The target is a DUF2972 domain-containing protein from Campylobacterales, possibly just one domain of it. Its site is a mostly helical surface that mixes hydrophobic and charged side chains, and the binder is an antibody Fv.

Target sequence: MDYIQRNNKHENDVLEIFKGDRELCREFKAMLDKELIHIKAHRPDIIASWKYYQEFERICAEEHGIN

Starting design: VH: QVQLVQSGAEVKKPGSSVKVSCKASGDNLIFSIFSWVRQAPGQGLEWMGGILHHRGTANYAPKFQDTVTITADKSTNTVYMEMRSLRSEDTAVYYCASVELTLPFIPGLDPWGQGTLVTVSS VL: QSALTQPASVSGSPGQSITISCTGTSSDVGDYDPDSWYQQHPGKAPKLMIFDVSKRPSGVSNRFSGSKSGNTASLTISGLQVEDEADYYCSSSDLSELAFVFGGGTKLTVL

Co-folded model of the target and the binder:
């Protein structure tokens, strides 16, 4: 399995866990929001290009109603 | 730093059960997956099963599906592994180990408990 | 039969570099793609040395490096030291199944 295939598989596997668990998703988002404060403030371009984080945020909002 | 402290060594007779505990020191286990891994004398590492501590949802390797039960007690930050119908070939060191769900990197098992020797003999 | 194949033993002299290989196999129960390495000294619990193919946990010497080509992962230890003598296990994880799979292990002897 090449690097792209391996990375996509792991990312999808973790995202499936979050789709199935609203409380886990809420707690993970709270942790990430806290840890990413500096990056969001000073390097929003890193956040915007991080497709995995964007999909996680979409799952939180769309599957679980979490802002 | 999370540390895992396991219960003490056990000597059991064939046909009996054993329940090994693994207590996590530290905060915030909501993202933690715990695994049980055994190692028979002179042998390699064998994954038995794992549990997502927050939900208490467990999954097992097929070999252990019928004889092993993994549970979590959130109030004490403890994970248990119970093995039933013990046989002499179940003599091994039983380790607990943990991993946190993370992105984007694939995590490895860190930390490990000190191991619990279970000896099954007549 | 292990889903992750490692050599049973390797050896090297102090100061040399050695490489331990781990090849994943396909099986009826799934594909195995090695992603991590563990060191185990006698009587001790395993210690995570490499995760995500090539990353080191804090506190692991940069003499240990991981790489992968196809479905074969490699652990390279440079500047070999006597204390590197141990058993080494590769592993593959599937967190959606809460699962880890280990190779059969490689005994490293430092001569």
């Amino acid at each position: 399995m090449d690097y792209i295939q391996r990375n996509n598989k792991h990312e999808n596997d973790v995202l499936e866990i979050f789709k199935g668990d609203r409380e886990l998703c809420r707690e993970f988002k709270a942790m990430l929001d806290k840890e990413l404060i500096h990056i969001k403030a000073h390097r929003p371009d890193i956040i915007a290009s991080w497709k995995y984080y964007q999909e996680f945020e979409r799952i939180c909002a769309e599957e679980h109603g979490i802002n | 730093q999370v540390q895992l402290v396991q219960s003490g060594a056990e000597v059991k007779k064939p046909g009996s059960s054993v329940k090994v505990s693994c207590k996590a020191s530290g905060d915030n286990l909501i993202f933690s997956i715990f695994s049980w891994v055994r190692q028979a004398p002179g042998q390699g590492l064998e994954w038995m099963g794992g549990i997502l501590h927050h939900r208490g949802t467990a999954n097992y390797a097929p070999k252990f599906q019928d004889t092993v039960t993994i549970t979590a007690d959130k109030s004490t930050n403890t994970v248990y592994m119970e093995m039933r119908s013990l046989r002499s070939e179940d003599t091994a060191v039983y380790y607990c180990a943990s991993v946190e769900l993370t992105l984007p990197f694939i995590p490895g098992l860190d930390p490990w408990g000190q191991g619990t020797l279970v000896t099954v003999s007549s | 039969q292990s889903a992750l194949t490692q050599p049973a033993s390797v050896s090297g002299s102090p100061g040399q570099s050695i490489t331990i290989s781990c090849t994943g196999t396909s099986s009826d129960v799934g594909d195995y793609d090695p992603d991590s390495w563990y060191q185990q000294h006698p009587g001790k619990a395993p210690k995570l040395m490499i995760f995500d193919v090539s990353k080191r946990p804090s506190g692991v010497s940069n003499r240990f490096s991981g790489s992968k080509s196809g479905n074969t992962a490699s652990l390279t230890i440079s500047g070999l030291q006597v204390e590197d003598e141990a058993d080494y296990y590769c592993s593959s994880s599937d967190l959606s199944e809460l699962a880890f799979v280990f190779g059969g292990g490689t005994k490293l002897t430092v001569l």

Nothing here comes from experiment: every structure and every effect on binding is predicted. H: and L: mark the antibody's heavy and light chains, each numbered sequentially, and target residues have no prefix. Each mutant is built on and compared with the parent, the best design so far.

The first mutant pairs H:p.Ile30Gly with H:p.Phe31Tyr in CDR-H1, and the predicted verdict is detrimental. In the parent, H:Ile30 rests against Glu27, while H:Phe31 lies across Leu24, Glu27, Phe28 and Met31. The mutant cannot be placed reliably on the target, so its contacts are unknown. Glycine removes a side chain and tyrosine brings a hydroxyl to a largely nonpolar patch; either could be costly. The parent stays.

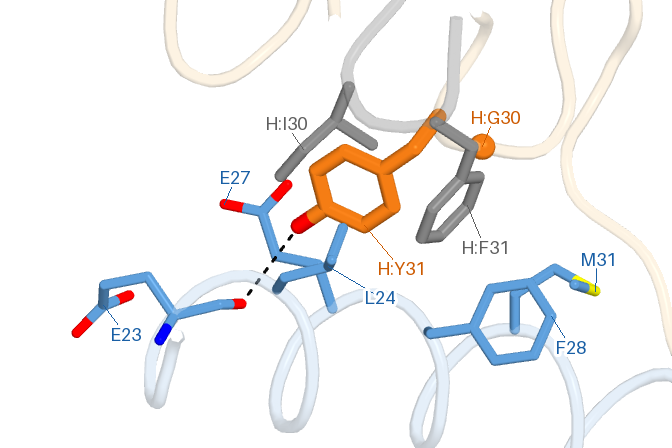
H:p.Ile30Gly and H:p.Phe31Tyr near Leu24, Glu27, Phe28 and Met31, with old side chains gray, new ones orange and target residues blue. Here and below, any dashes link polar atoms that lie close in one sampled model; the description keeps to bonds found in a majority of the models.

As for H:p.His54Arg in CDR-H2, this mutant is expected to bind much like the parent. The histidine hydrogen-bonds to Asp21 and leans on Glu23 and Leu24. Arginine keeps that packing and forms a salt bridge with Asp21, apparently trading one polar contact for another of similar worth. The mutation is not kept.

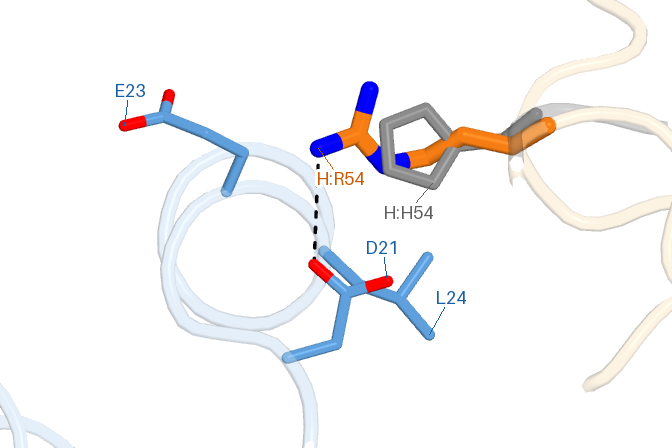
H:p.His54Arg beside Asp21, Glu23 and Leu24.

Engineered into the parent, H:p.His54Asn and the CDR-L3 mutation L:p.Ser96Asn loosen predicted binding. They alter two separate contacts, that of H:His54 around Asp21 and that of L:Ser96 with Asp13. No dependable model of the complex emerges to show which matters, and both mutations are dropped.

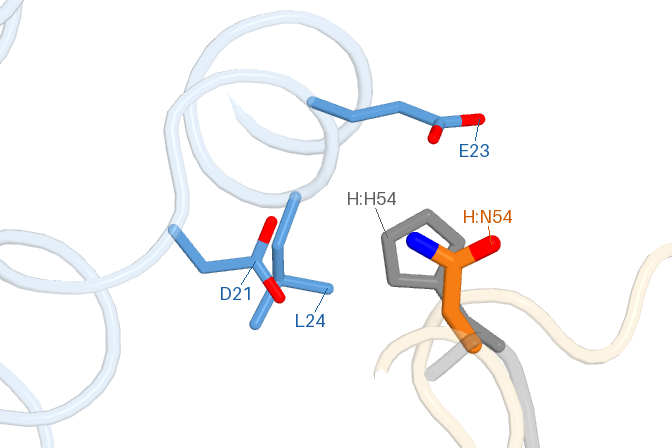
H:p.His54Asn with Asp21, Glu23 and Leu24.

The computed verdict on H:p.Leu103Thr in CDR-H3 is inconsequential. The leucine contacts Val14, Phe28 and Tyr52, whereas the smaller threonine only grazes His10. However, neighboring H:Thr102 now meets Phe28 and Met31, which may make up for the lost hydrophobic contact. The parent is retained.

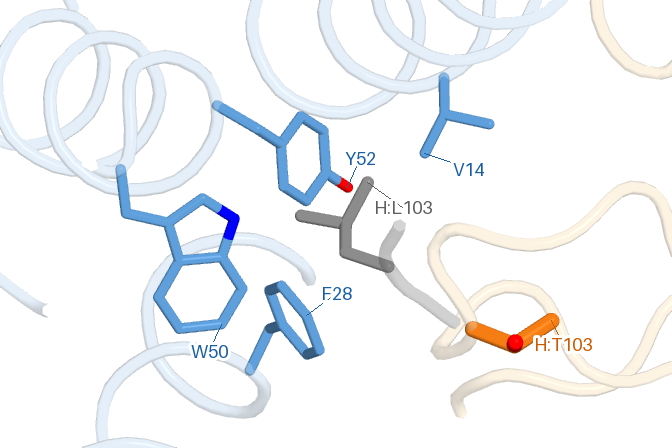
H:p.Leu103Thr among Val14, Phe28, Trp50 and Tyr52.

With H:p.Leu52Arg in CDR-H2 and H:p.Leu101Pro in CDR-H3, the antibody is predicted to bind more loosely. In the parent, H:Leu52 just brushes Asp21 and Leu24, and H:Leu101 sits against Ile17. The mutant's placement is uncertain. Proline might distort the loop, or arginine might fit poorly near Leu24, but the two cannot be separated. Neither is kept.

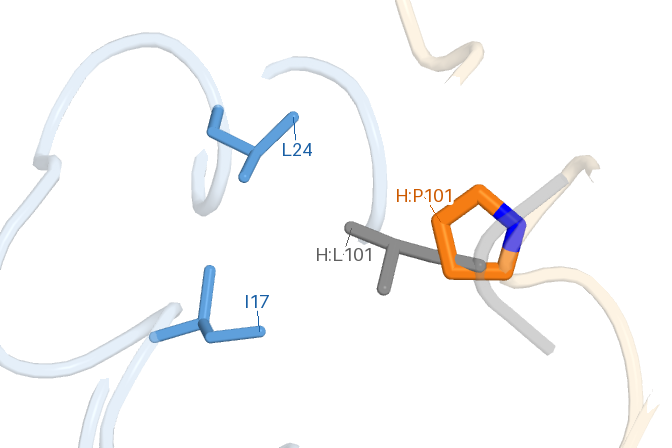
H:p.Leu101Pro near Ile17 and Leu24, with the mutant overlaid on the parent's pose.

Introduced together into CDR-H3, H:p.Phe105Leu and H:p.Pro107Leu tighten modelled binding. Before, H:Phe105 makes a backbone hydrogen bond with His10, which H:Pro107 hardly reaches. Now H:Leu105 lies against Tyr52, and H:Leu107 takes over the backbone bond while covering His10 and Val14.

The antibody also shifts on the target. H:Leu101 replaces H:Leu103 at Val14, L:Asp35 hydrogen-bonds to His10, and L:Ser93 gains a backbone hydrogen bond with Lys9. The benefit may therefore come from the new seating as much as from either leucine. This mutant becomes the parent.

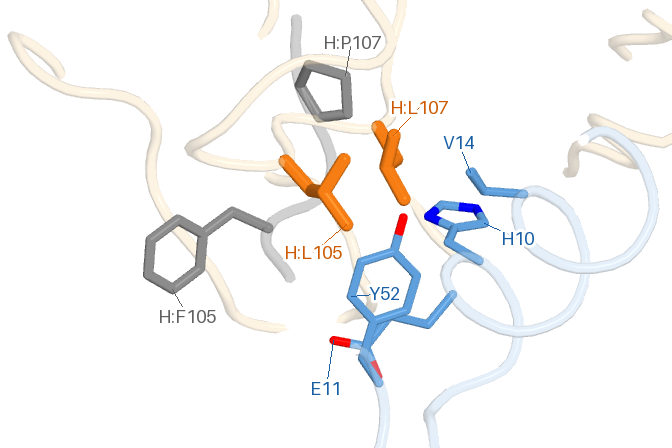
H:p.Phe105Leu and H:p.Pro107Leu with His10, Glu11, Val14 and Tyr52.

For H:p.Glu100Ser in CDR-H3 with L:p.Asp94Arg in CDR-L3, the predicted verdict is beneficial. Neither residue at H:100 has a lasting target contact. L:Asp94 sits close to the equally negative Asp13, and the arginine replacing it touches Asp13 only lightly. Relief of that repulsion is a plausible reason, but both mutations remove negative charge from a binder facing an acidic site, so neither earns sole credit. Both pass into the new parent.

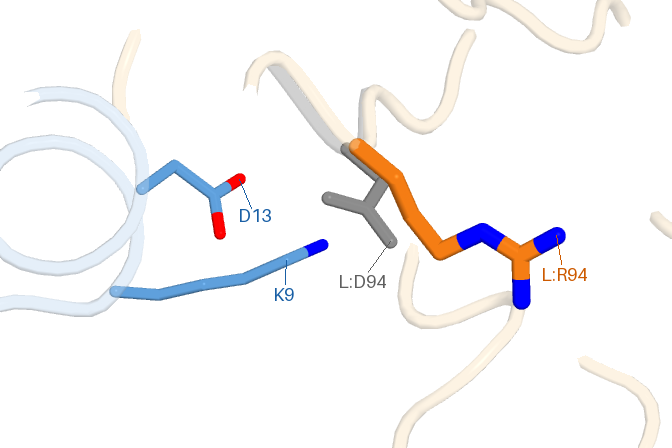
L:p.Asp94Arg near Lys9 and Asp13.

Turning to L:p.Ser92Arg in CDR-L3, the mutant is expected to bind more loosely. The serine makes glancing contact with Lys9, while the arginine finds no stable partner, although L:Asp31 now meets Lys9. A positive charge near that lysine may be unwelcome, but the contacts give no clear explanation. The serine stays.

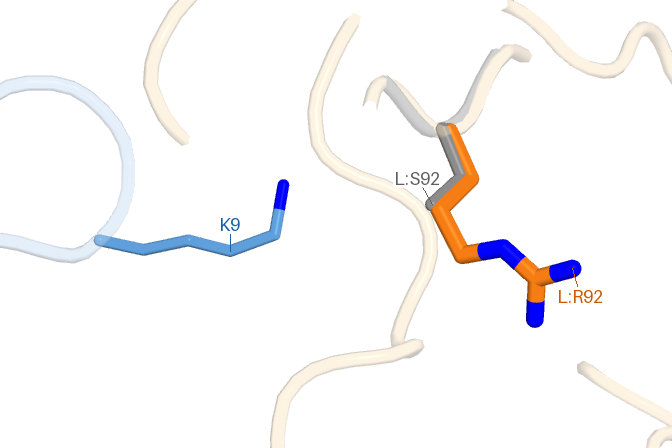
L:p.Ser92Arg beside Lys9.

Built into the parent, H:p.Ile30Arg and the reversion H:p.Leu105Phe weaken predicted binding. H:Ile30 rests on Leu24 and Glu27, and arginine exchanges this packing for a salt bridge with Glu27. Phenylalanine at H:105 keeps the Tyr52 contact and adds Phe28. Meanwhile H:His54 loses its bond to Asp21 and its contact with Glu23. The losses seem to outweigh the new contacts, and the pair is discarded.

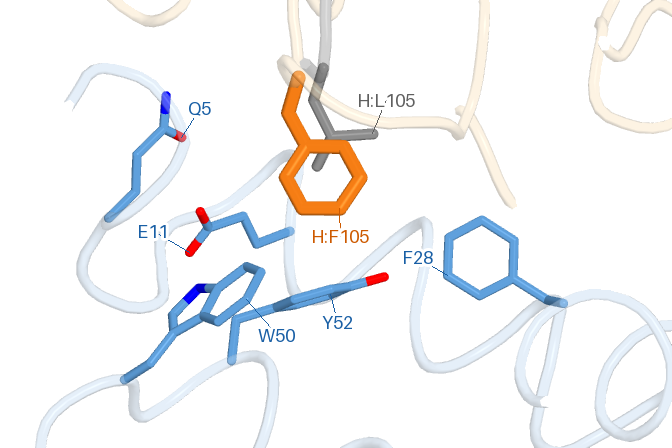
H:p.Leu105Phe with Glu11, Phe28, Trp50 and Tyr52.

The computed verdict on H:p.Leu105Lys with the CDR-L3 mutation L:p.Leu95Phe is strongly detrimental. Lysine gives up the leucine's contact with Tyr52 and settles nowhere on the target. L:Phe95 keeps its predecessor's packing and backbone bond at Asp13 and spreads onto His10 and Val14, both of which H:Leu107 loses. H:Thr102 gains Phe28, but the bond from H:His54 to Asp21 disappears. A charge in a nonpolar spot, competition between loops, or both may be responsible. The parent stands.

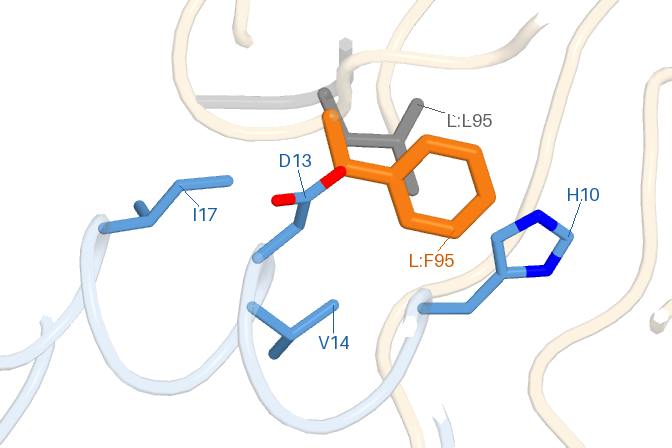
L:p.Leu95Phe near His10, Asp13, Val14 and Ile17.

With H:p.Phe31Ile and H:p.Leu103Tyr, the antibody is predicted to bind far more loosely. Isoleucine reaches the same residues as H:Phe31, though perhaps less snugly than a flat ring. H:Leu103 contacts Phe28 and Trp50 in this parent, and tyrosine keeps only Trp50. Hydrogen bonds from H:His54 to Asp21 and from L:Asp52 to Asn8 also vanish. The damage cannot be assigned to one mutation, and neither is carried forward.

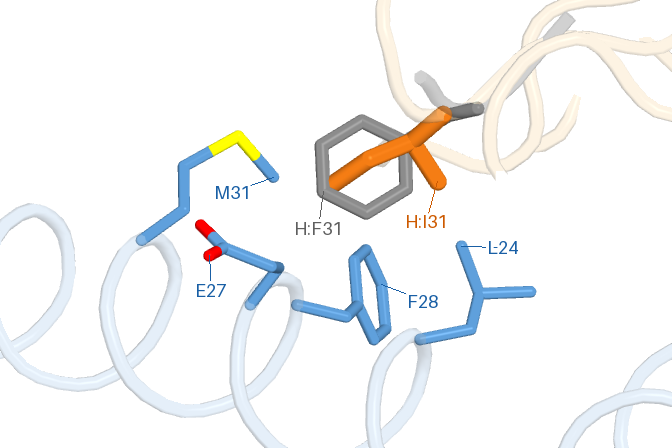
H:p.Phe31Ile against Leu24, Glu27, Phe28 and Met31.

Added to the parent, H:p.Thr102Leu in CDR-H3 and L:p.Asp52Ser in CDR-L2 greatly loosen modelled binding. The contact at H:102 moves from Met31 to Phe28, and serine bonds to Asn7 where the aspartate holds Asn8 and His10. H:His54 gains a hydrogen bond to Glu27, but H:Ile30 loses Glu27, H:Phe31 loses Met31 and H:Leu107 loses Val14. Framework residue L:Lys68 also presses against the like-charged Arg6. This widespread disturbance probably explains the result, and both mutations are dropped.

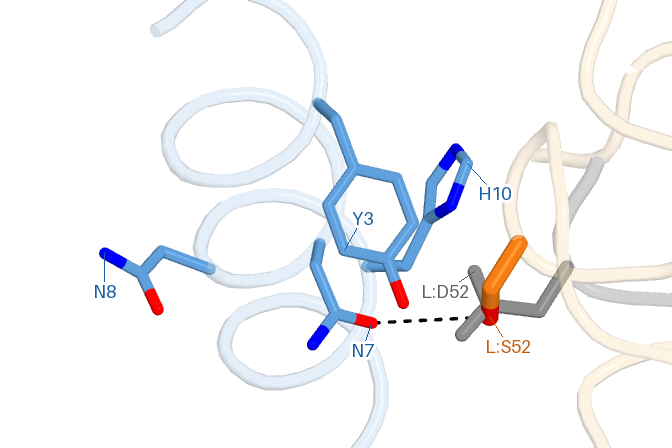
L:p.Asp52Ser with Tyr3, Asn7, Asn8 and His10.

For H:p.His54Val alone, the predicted verdict is strongly detrimental. Valine retains Leu24 but loses the histidine's contact with Glu23 and cannot hydrogen-bond to Asp21 through its side chain. Since arginine keeps both partners and is tolerated in the starting design, reach and polarity appear useful here, at least in this parent. The histidine stays.

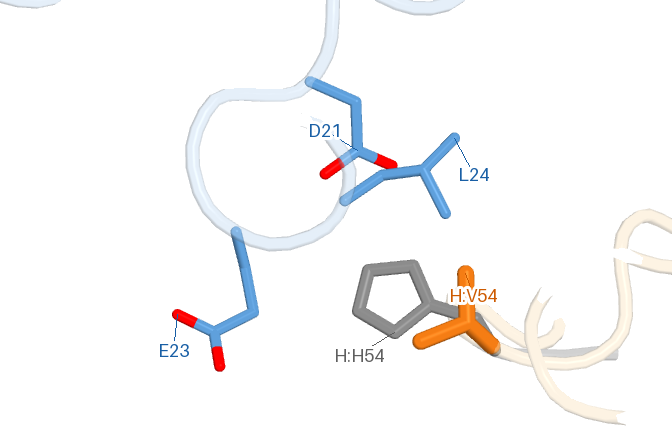
H:p.His54Val beside Asp21, Glu23 and Leu24.

As for the reversion H:p.Leu107Pro, the mutant is expected to bind more tightly. The leucine covers His10 and Val14, and proline keeps only His10. H:Leu105, however, leaves Tyr52 for His10 and Val14, and L:Ser96 regains Asp13, while L:Ser93 loses a hydrogen bond to His10. Proline may brace the loop so that H:Leu105 fits better. Although H:Leu107 arrived in a favorable pair, it proves dispensable here, and this mutant becomes the parent.

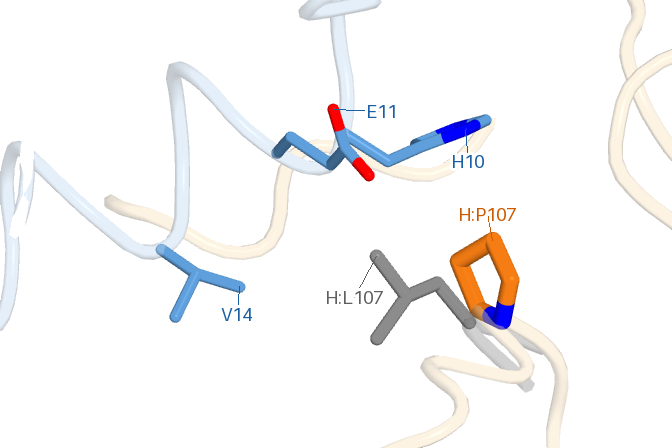
H:p.Leu107Pro near His10, Glu11 and Val14.

Engineered into this parent, H:p.His54Asn and the CDR-L3 mutation L:p.Leu98Phe roughly preserve predicted binding. H:His54 now rests on Glu23 and Leu24 without bonding to Asp21, and asparagine holds no consistent contact. L:Phe98 reaches Ile17, which the leucine does not, and L:Ser93 recovers its bond to His10. Gains may offset losses, or the histidine may matter less by now. Neither mutation is adopted.

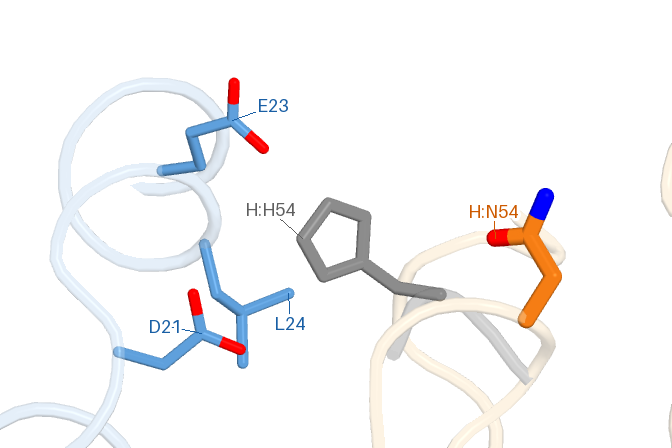
H:p.His54Asn alongside Asp21, Glu23 and Leu24.

The best design overall carries H:p.Glu100Ser, H:p.Phe105Leu and L:p.Asp94Arg, and is predicted to bind far better than the starting antibody.

Final design: VH: QVQLVQSGAEVKKPGSSVKVSCKASGDNLIFSIFSWVRQAPGQGLEWMGGILHHRGTANYAPKFQDTVTITADKSTNTVYMEMRSLRSEDTAVYYCASVSLTLPLIPGLDPWGQGTLVTVSS VL: QSALTQPASVSGSPGQSITISCTGTSSDVGDYDPDSWYQQHPGKAPKLMIFDVSKRPSGVSNRFSGSKSGNTASLTISGLQVEDEADYYCSSSRLSELAFVFGGGTKLTVL

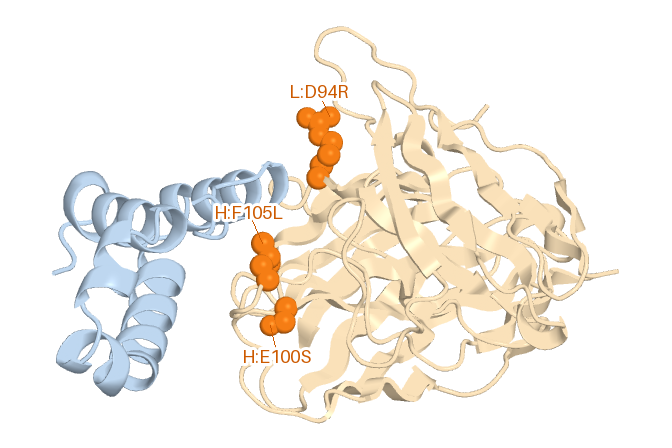
The final complex, with the target pale blue, the antibody pale orange and side chains that differ from the start as orange spheres.

Against this target, the predictions favor a hydrophobic heavy-chain surface. H:Ile30 and the aromatic H:Phe31 cover the helix from Leu24 to Met31, helped by H:Thr102. H:Leu101 meets Val14 and Ile17, and H:Leu105, with proline at H:107, covers His10 and Val14. H:Leu103 reaches Trp50 and Tyr52, though threonine is tolerated there in the starting design.

Around that surface they favor matched polar groups: H:Arg55 at Asp21, histidine or possibly arginine at H:54, and L:Asp35 and L:Asp52 at His10. L:Ser93 and L:Leu95 add backbone hydrogen bonds at Lys9 and Asp13, and removing the acids at H:100 and L:94 together helps.

They disfavor valine at H:54 and arginine at L:92. With less certainty, because these mutations come in pairs, they also argue against lysine at H:105, proline at H:101, and replacing H:Ile30, H:Phe31 or L:Asp52.